# Mutating a minibinder against a Flavobacteriales alpha/beta hydrolase

The target is an alpha/beta hydrolase family protein from Flavobacteriales, possibly a single domain of it.

Target sequence: MLPGLTGHSFGGYESNFIATQSDRFAAYLSGTGNSDIVSSYFNFNLNYLMPIFWRFETYQYRMHKPFSEDKQLYYDNNPIYNAEKVSAPMLLWTGMQDENIKWEETRSFYNALRRNKKPVIALFYRNEGHSLLNMDNNLDLSIRTLDWFNYFLKDDYSSSWIDQEIKKGAD

Starting binder: RRYLYVLTSKGLDYTLRTYDADDGKDDVDDDNLVQVIPFSLLEEADNVRMEVAKGFLFIIFKNPDDTLTWVFDIDNPS

All structures, and all judgments of whether binding rises, falls or holds, are computed rather than measured.

## D75E

Once D75E is introduced, the predicted interaction persists essentially unaltered. This binder loop residue forms a salt bridge with target K154 as either aspartate or glutamate, so the extra length seems unimportant. The starting design remains the running best.

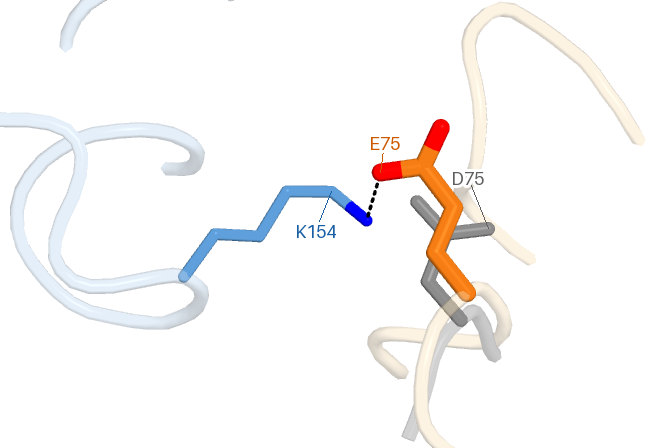
D75E beside target K154, with the old side chain gray, the new one orange and target residues blue. Here and below, any dashes link polar atoms that lie close in one sampled model; some don't hold up in repeat predictions, and the text doesn't count them.

## V71P

V71P is expected to weaken the complex greatly. Binder V71, in strand 6, makes a backbone hydrogen bond with target G4 and rests against G4, F149 and L153. Proline retains these contacts, so they do not explain the loss. Its constrained backbone and missing amide hydrogen may suit a paired strand poorly. Valine stays.

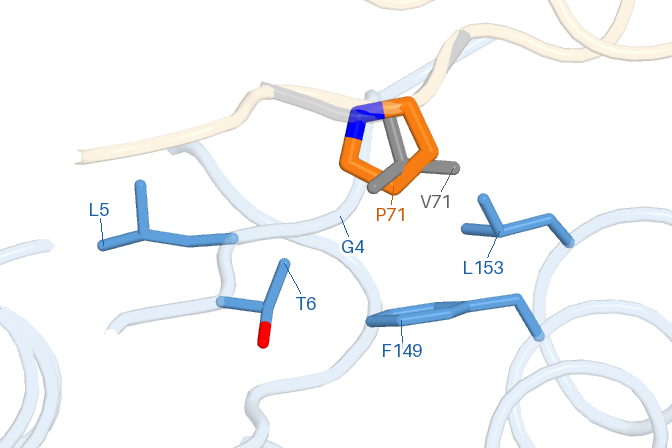
V71P with target G4, F149 and L153.

## W70H

The predicted interface with W70H is likely as good as that of the running best. Tryptophan, also in strand 6, lies against target P3, L5 and F25. Histidine gives up P3 but keeps the other two, suggesting that a single ring is enough. The mutation is not carried forward.

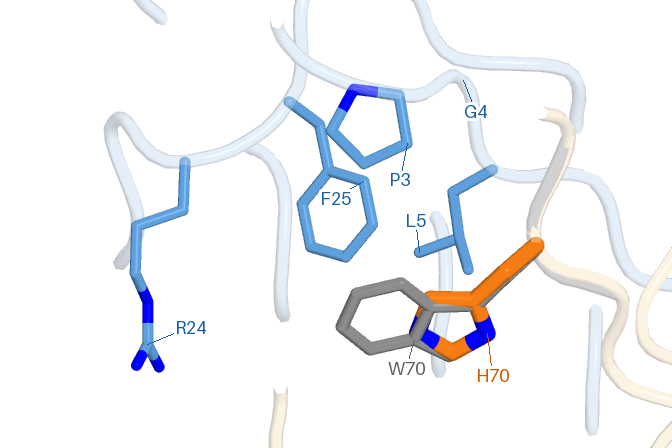
W70H with target P3, L5 and F25.

## L42E+E43W

The bottom line on L42E+E43W is little change in predicted binding. In this binder loop, E42 loses leucine's contact with target I18. W43 replaces a glutamate that bridged to target R62 but sat near the like-charged target E14, and it now touches and hydrogen-bonds to E14. Gains and losses may cancel, and neither mutation is kept.

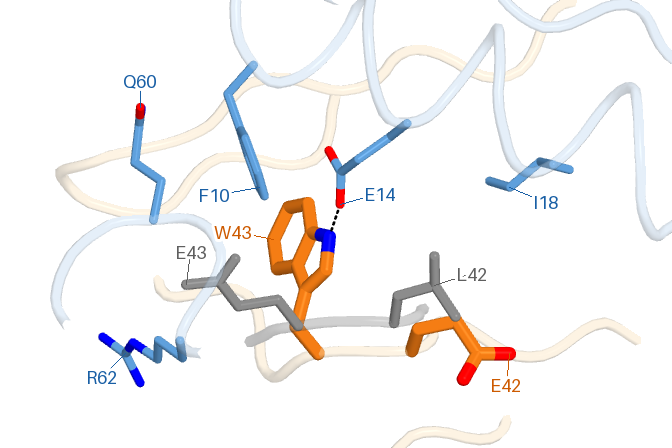
L42E+E43W with target E14, I18 and R62.

## T69I+F72Y

The T69I+F72Y variant's affinity is estimated to be lower than that of the running best. In strand 6, I69 preserves threonine's packing and backbone hydrogen bond with target T6, while Y72 meets target P3 as phenylalanine did. The contacts reveal neither the cause nor the mutation responsible. Both are dropped.

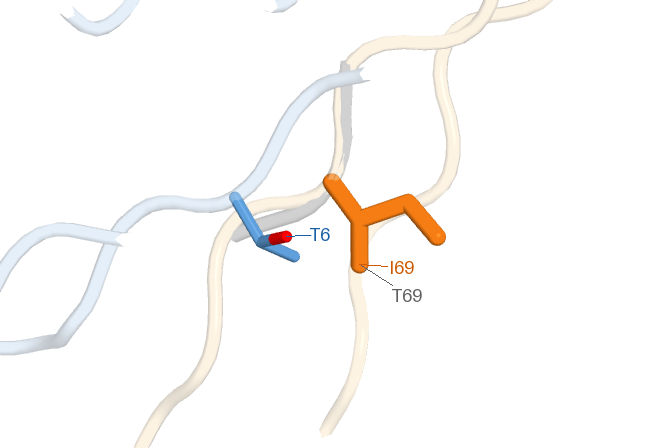
T69I beside target T6.

## F39Y+V71K

Once F39Y+V71K is introduced, the predicted interaction weakens sharply. This candidate has no reliably modelled binding arrangement, so its contacts are uncertain. Binder F39, in strand 3, only grazed target R24, whereas V71 sat against the nonpolar target F149 and L153. Burying a charge there could be costly, but lysine is not tested alone. The pair is discarded.

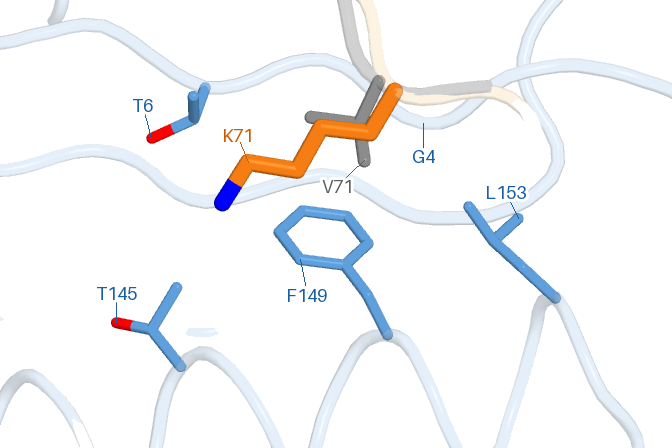
V71K with target G4, F149 and L153.

## L68F

L68F is expected to weaken the complex. Leucine in strand 6 fits against target L5, G11 and E14, while phenylalanine only brushes L5, T6, G7 and E14. Binder E43 also loses its salt bridge with target R62. The rigid ring probably seats poorly in this space, and leucine is retained.

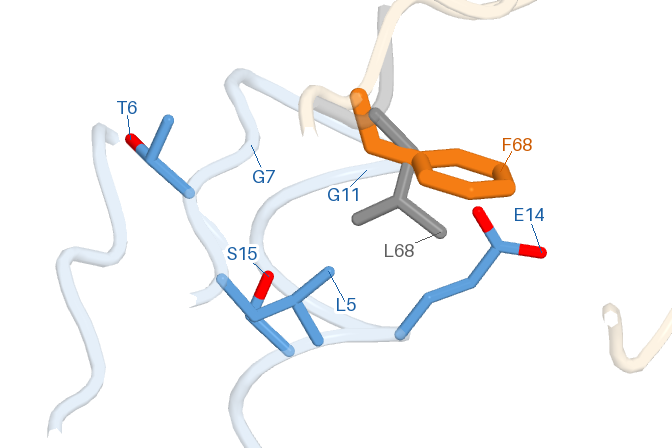
L68F with target L5, G11 and E14.

## V71Y

The predicted interface with V71Y is likely worse than that of the running best. Tyrosine keeps the backbone bond to target G4 and the packing on G4 and F149, but trades L153 for T6 and T145. Reaching more residues need not mean fitting better, and the ring may be too bulky here. Valine remains.

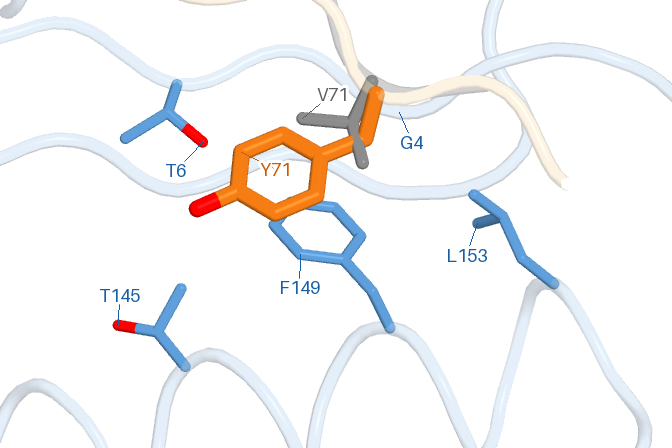
V71Y with target T6, T145, F149 and L153.

## E43R

For E43R, the bottom line is improved predicted binding. Glutamate's salt bridge to target R62 goes, but arginine forms one with target E14 and leans on target F10. Nearby, binder D65 gains a backbone hydrogen bond to target S9, and binder D66 a hydrogen bond to target Q60. Turning repulsion from E14 into attraction plausibly explains the gain. This candidate becomes the running best.

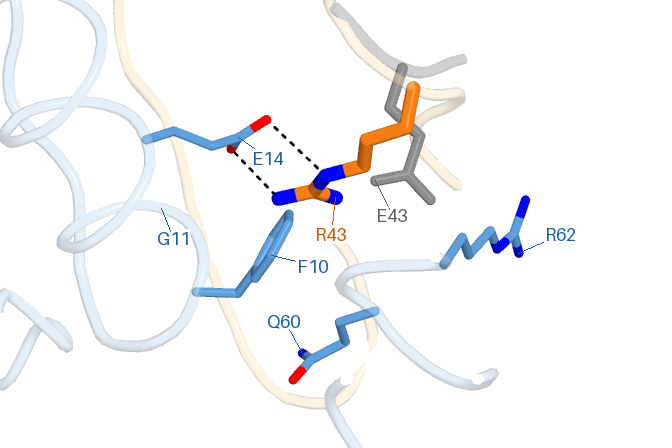
E43R with target F10, E14 and R62.

## F58W+W70F

The F58W+W70F variant's affinity is estimated to be higher than that of the running best. In strand 5, F58 scarcely reached target L146, while the larger tryptophan covers L146 and F149. F70 keeps target L5 and F25 but releases P3 and R24. Elsewhere, binder L42 gains contact with target E14, binder F56 leaves L146, and binder P38 loses its backbone bond to R24.

Fuller coverage of the nonpolar helix surface is a plausible reason, although neither mutation is tested alone. Both join E43R in the running best.

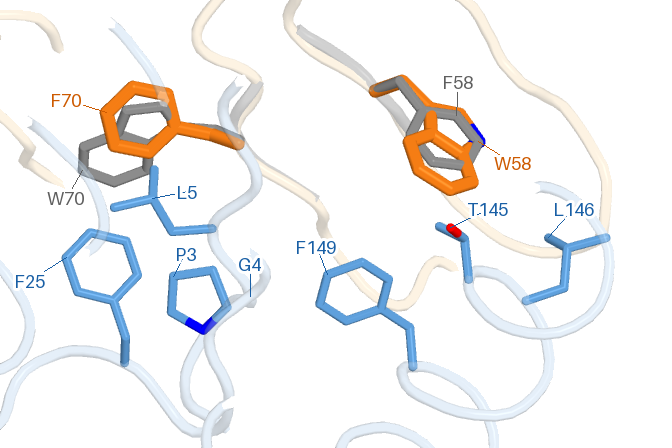
F58W+W70F with target L5, F25, L146 and F149.

## Y5F+F70Y

Once Y5F+F70Y is introduced, the predicted interaction holds about steady. Binder position 5, in strand 1, has no lasting target contact either way. Y70 meets target L5 and F25 just as phenylalanine does, again suggesting tolerance for different rings, though binder D65 loses its hydrogen bond to target Y59. Neither mutation is adopted.

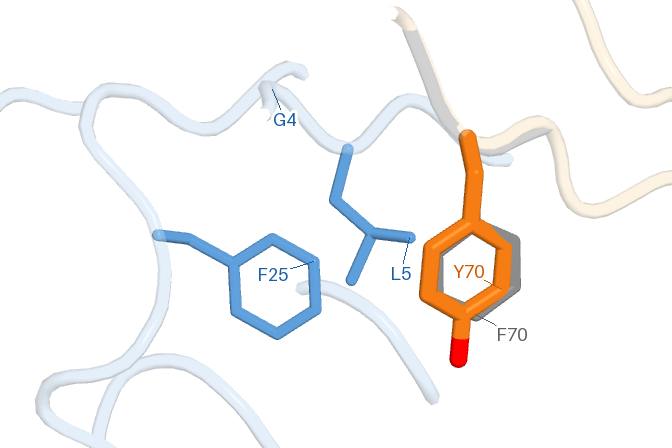
F70Y with target L5 and F25.

## L68F+V71S

L68F+V71S is expected to weaken the complex severely. F68 keeps target G11 and E14 but loses L5. S71 retains the backbone bond to target G4 but none of valine's packing. Binder R43 loses its bridge to E14, and binder D66 its contacts with target S9 and Q60. L68F was already unfavorable in the starting design, and polar serine may add to the cost. Both are rejected.

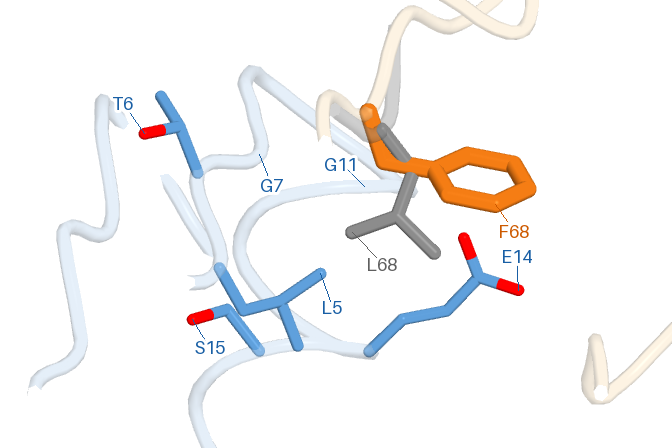
L68F with target L5, G11 and E14.

## T67S

The predicted interface with T67S is likely on a par with the running best. This strand 6 residue pairs with target H8 through a backbone hydrogen bond, which serine makes too. Threonine's methyl group appears dispensable, but without a gain, T67 stays.

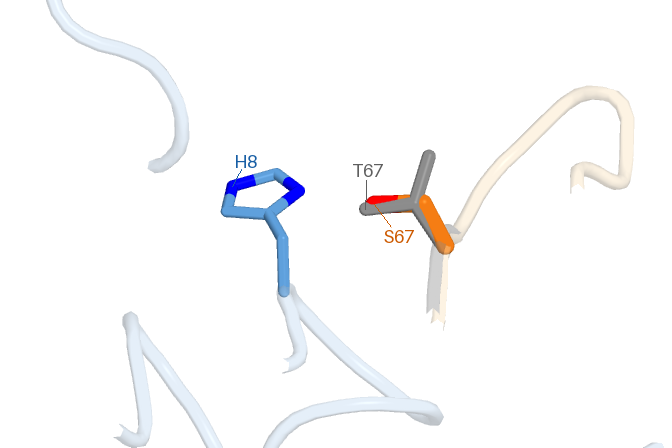
T67S beside target H8.

## K62L+T67S

The bottom line on K62L+T67S is that predicted binding is essentially unaffected. Binder position 62, in strand 5, makes no consistent target contact as lysine or leucine, and S67 again pairs with target H8. Since T67S alone was neutral, K62L appears neutral too. The running best is unchanged.

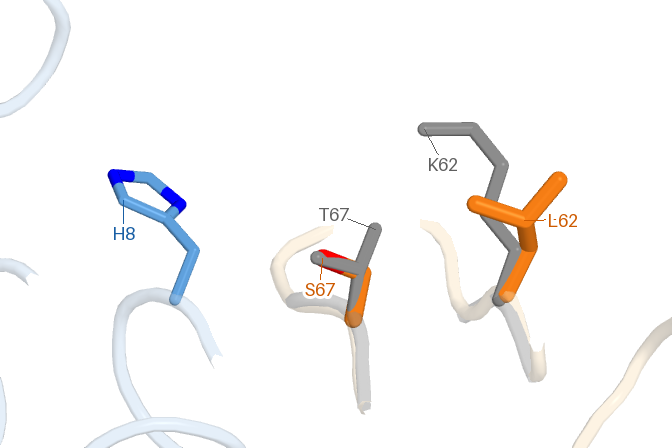
K62L+T67S, with target H8 drawn.

## L42R+L68Y

The L42R+L68Y variant's affinity is estimated to be far below that of the running best. R42 keeps target I18 and exchanges E14 for F17. Y68 loses leucine's snug fit and only skims target L5, T6, G7 and E14. Binder R43 loses both target F10 and its bridge to E14, while binder D65 shifts from target Y59 to Q60. This echoes the trouble with a ring at position 68, though L42R may contribute. Neither is kept.

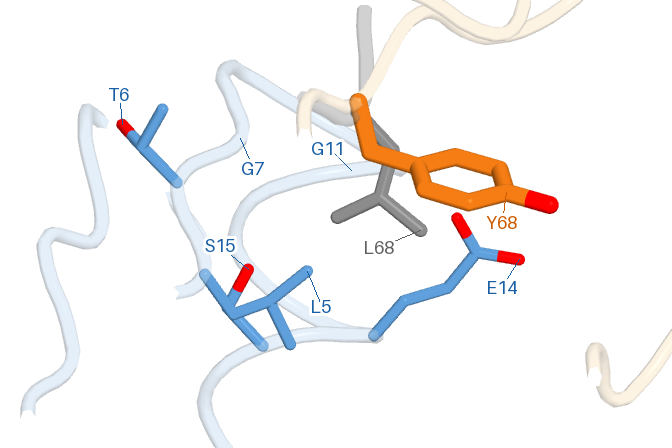
L68Y with target L5, G11 and E14.

## V71A

Once V71A is introduced, the predicted interaction stays much the same. Alanine keeps the backbone bond to target G4 and touches G4 and F149, losing L153, while binder F56 regains target L146. The L153 contact therefore seems optional, and the position appears to prefer a small, nonpolar residue compatible with a strand. V71 is retained.

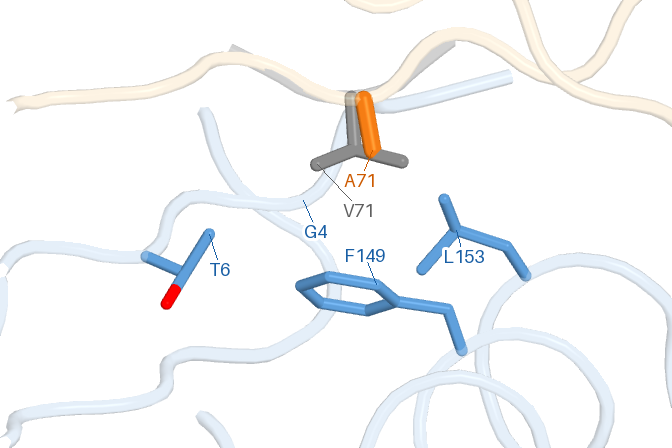
V71A with target G4, F149 and L153.

## K54R+D66P

K54R+D66P is expected to weaken the complex. In a binder loop, R54 rests on target L146 as lysine did. In strand 6, P66 loses aspartate's packing on target S9 and F10 and its hydrogen bond to Q60. The binder also loses the bonds from T67 to target H8, R43 to target E14 and D65 to target Y59. New contacts, from R43 to the Q60 backbone and from L68 to target S15, apparently do not compensate. Proline may distort this end of the strand, though its effect is not isolated. Both mutations are dropped.

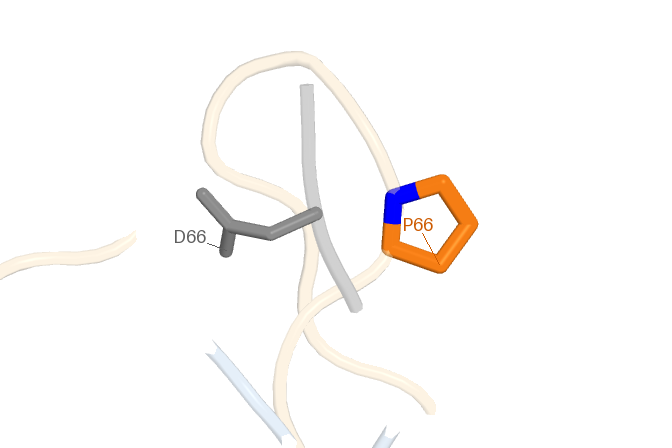
D66P, with the old binder laid onto the new pose and no target residue close enough to draw.

## D73E

The predicted interface with D73E is likely about equal to that of the running best. In strand 6, glutamate still lies against target K154 but loses aspartate's salt bridge, while binder P38 recovers its backbone bond to target R24. That bridge may matter little, perhaps because binder D75 also pairs with K154. D73 stays.

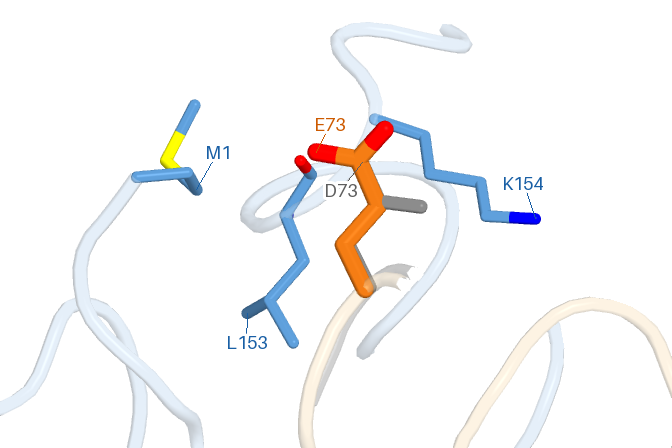
D73E beside target K154.

## The final design

The best design overall carries E43R+F58W+W70F. Its interface is modelled with confidence, and it is predicted to bind far better than the starting binder.

Final sequence: RRYLYVLTSKGLDYTLRTYDADDGKDDVDDDNLVQVIPFSLLREADNVRMEVAKGFLWIIFKNPDDTLTFVFDIDNPS

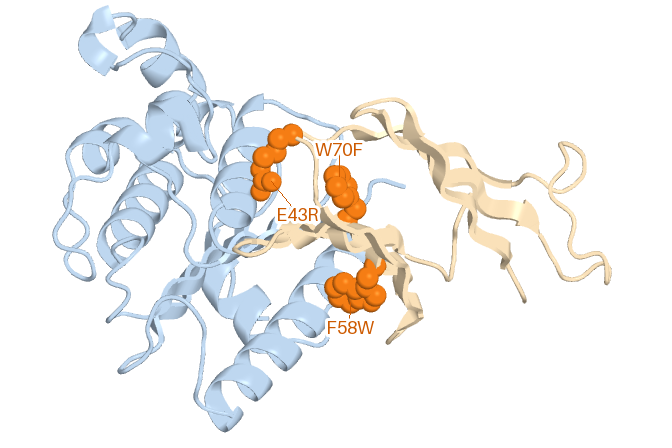
The final complex, with the target pale blue, the binder pale orange and side chains that differ from the start as orange spheres.

## What this target wants from a binder

The predictions favor a binder strand that pairs with the target's own, joining the backbones of binder positions 67, 69 and 71 to target H8, T6 and G4. Along it, they favor leucine at 68, valine or alanine at 71, and a ring at 70 against target L5 and F25. Position 67 accepts threonine or serine.

On one flank, they favor arginine at binder position 43 to pair with target E14, supported by binder L42, D65 and D66. On the other, the preferred design lays binder F56 and W58 against the target helix bearing L146, F149 and L153, with binder D73 and D75 beside target K154. Either of those two acidic positions tolerates glutamate.

The predictions argue against phenylalanine at 68 and against proline or tyrosine at 71. Tyrosine at 68, lysine or serine at 71, proline at 66 and the T69I+F72Y combination also look risky, although that evidence comes only from paired mutations.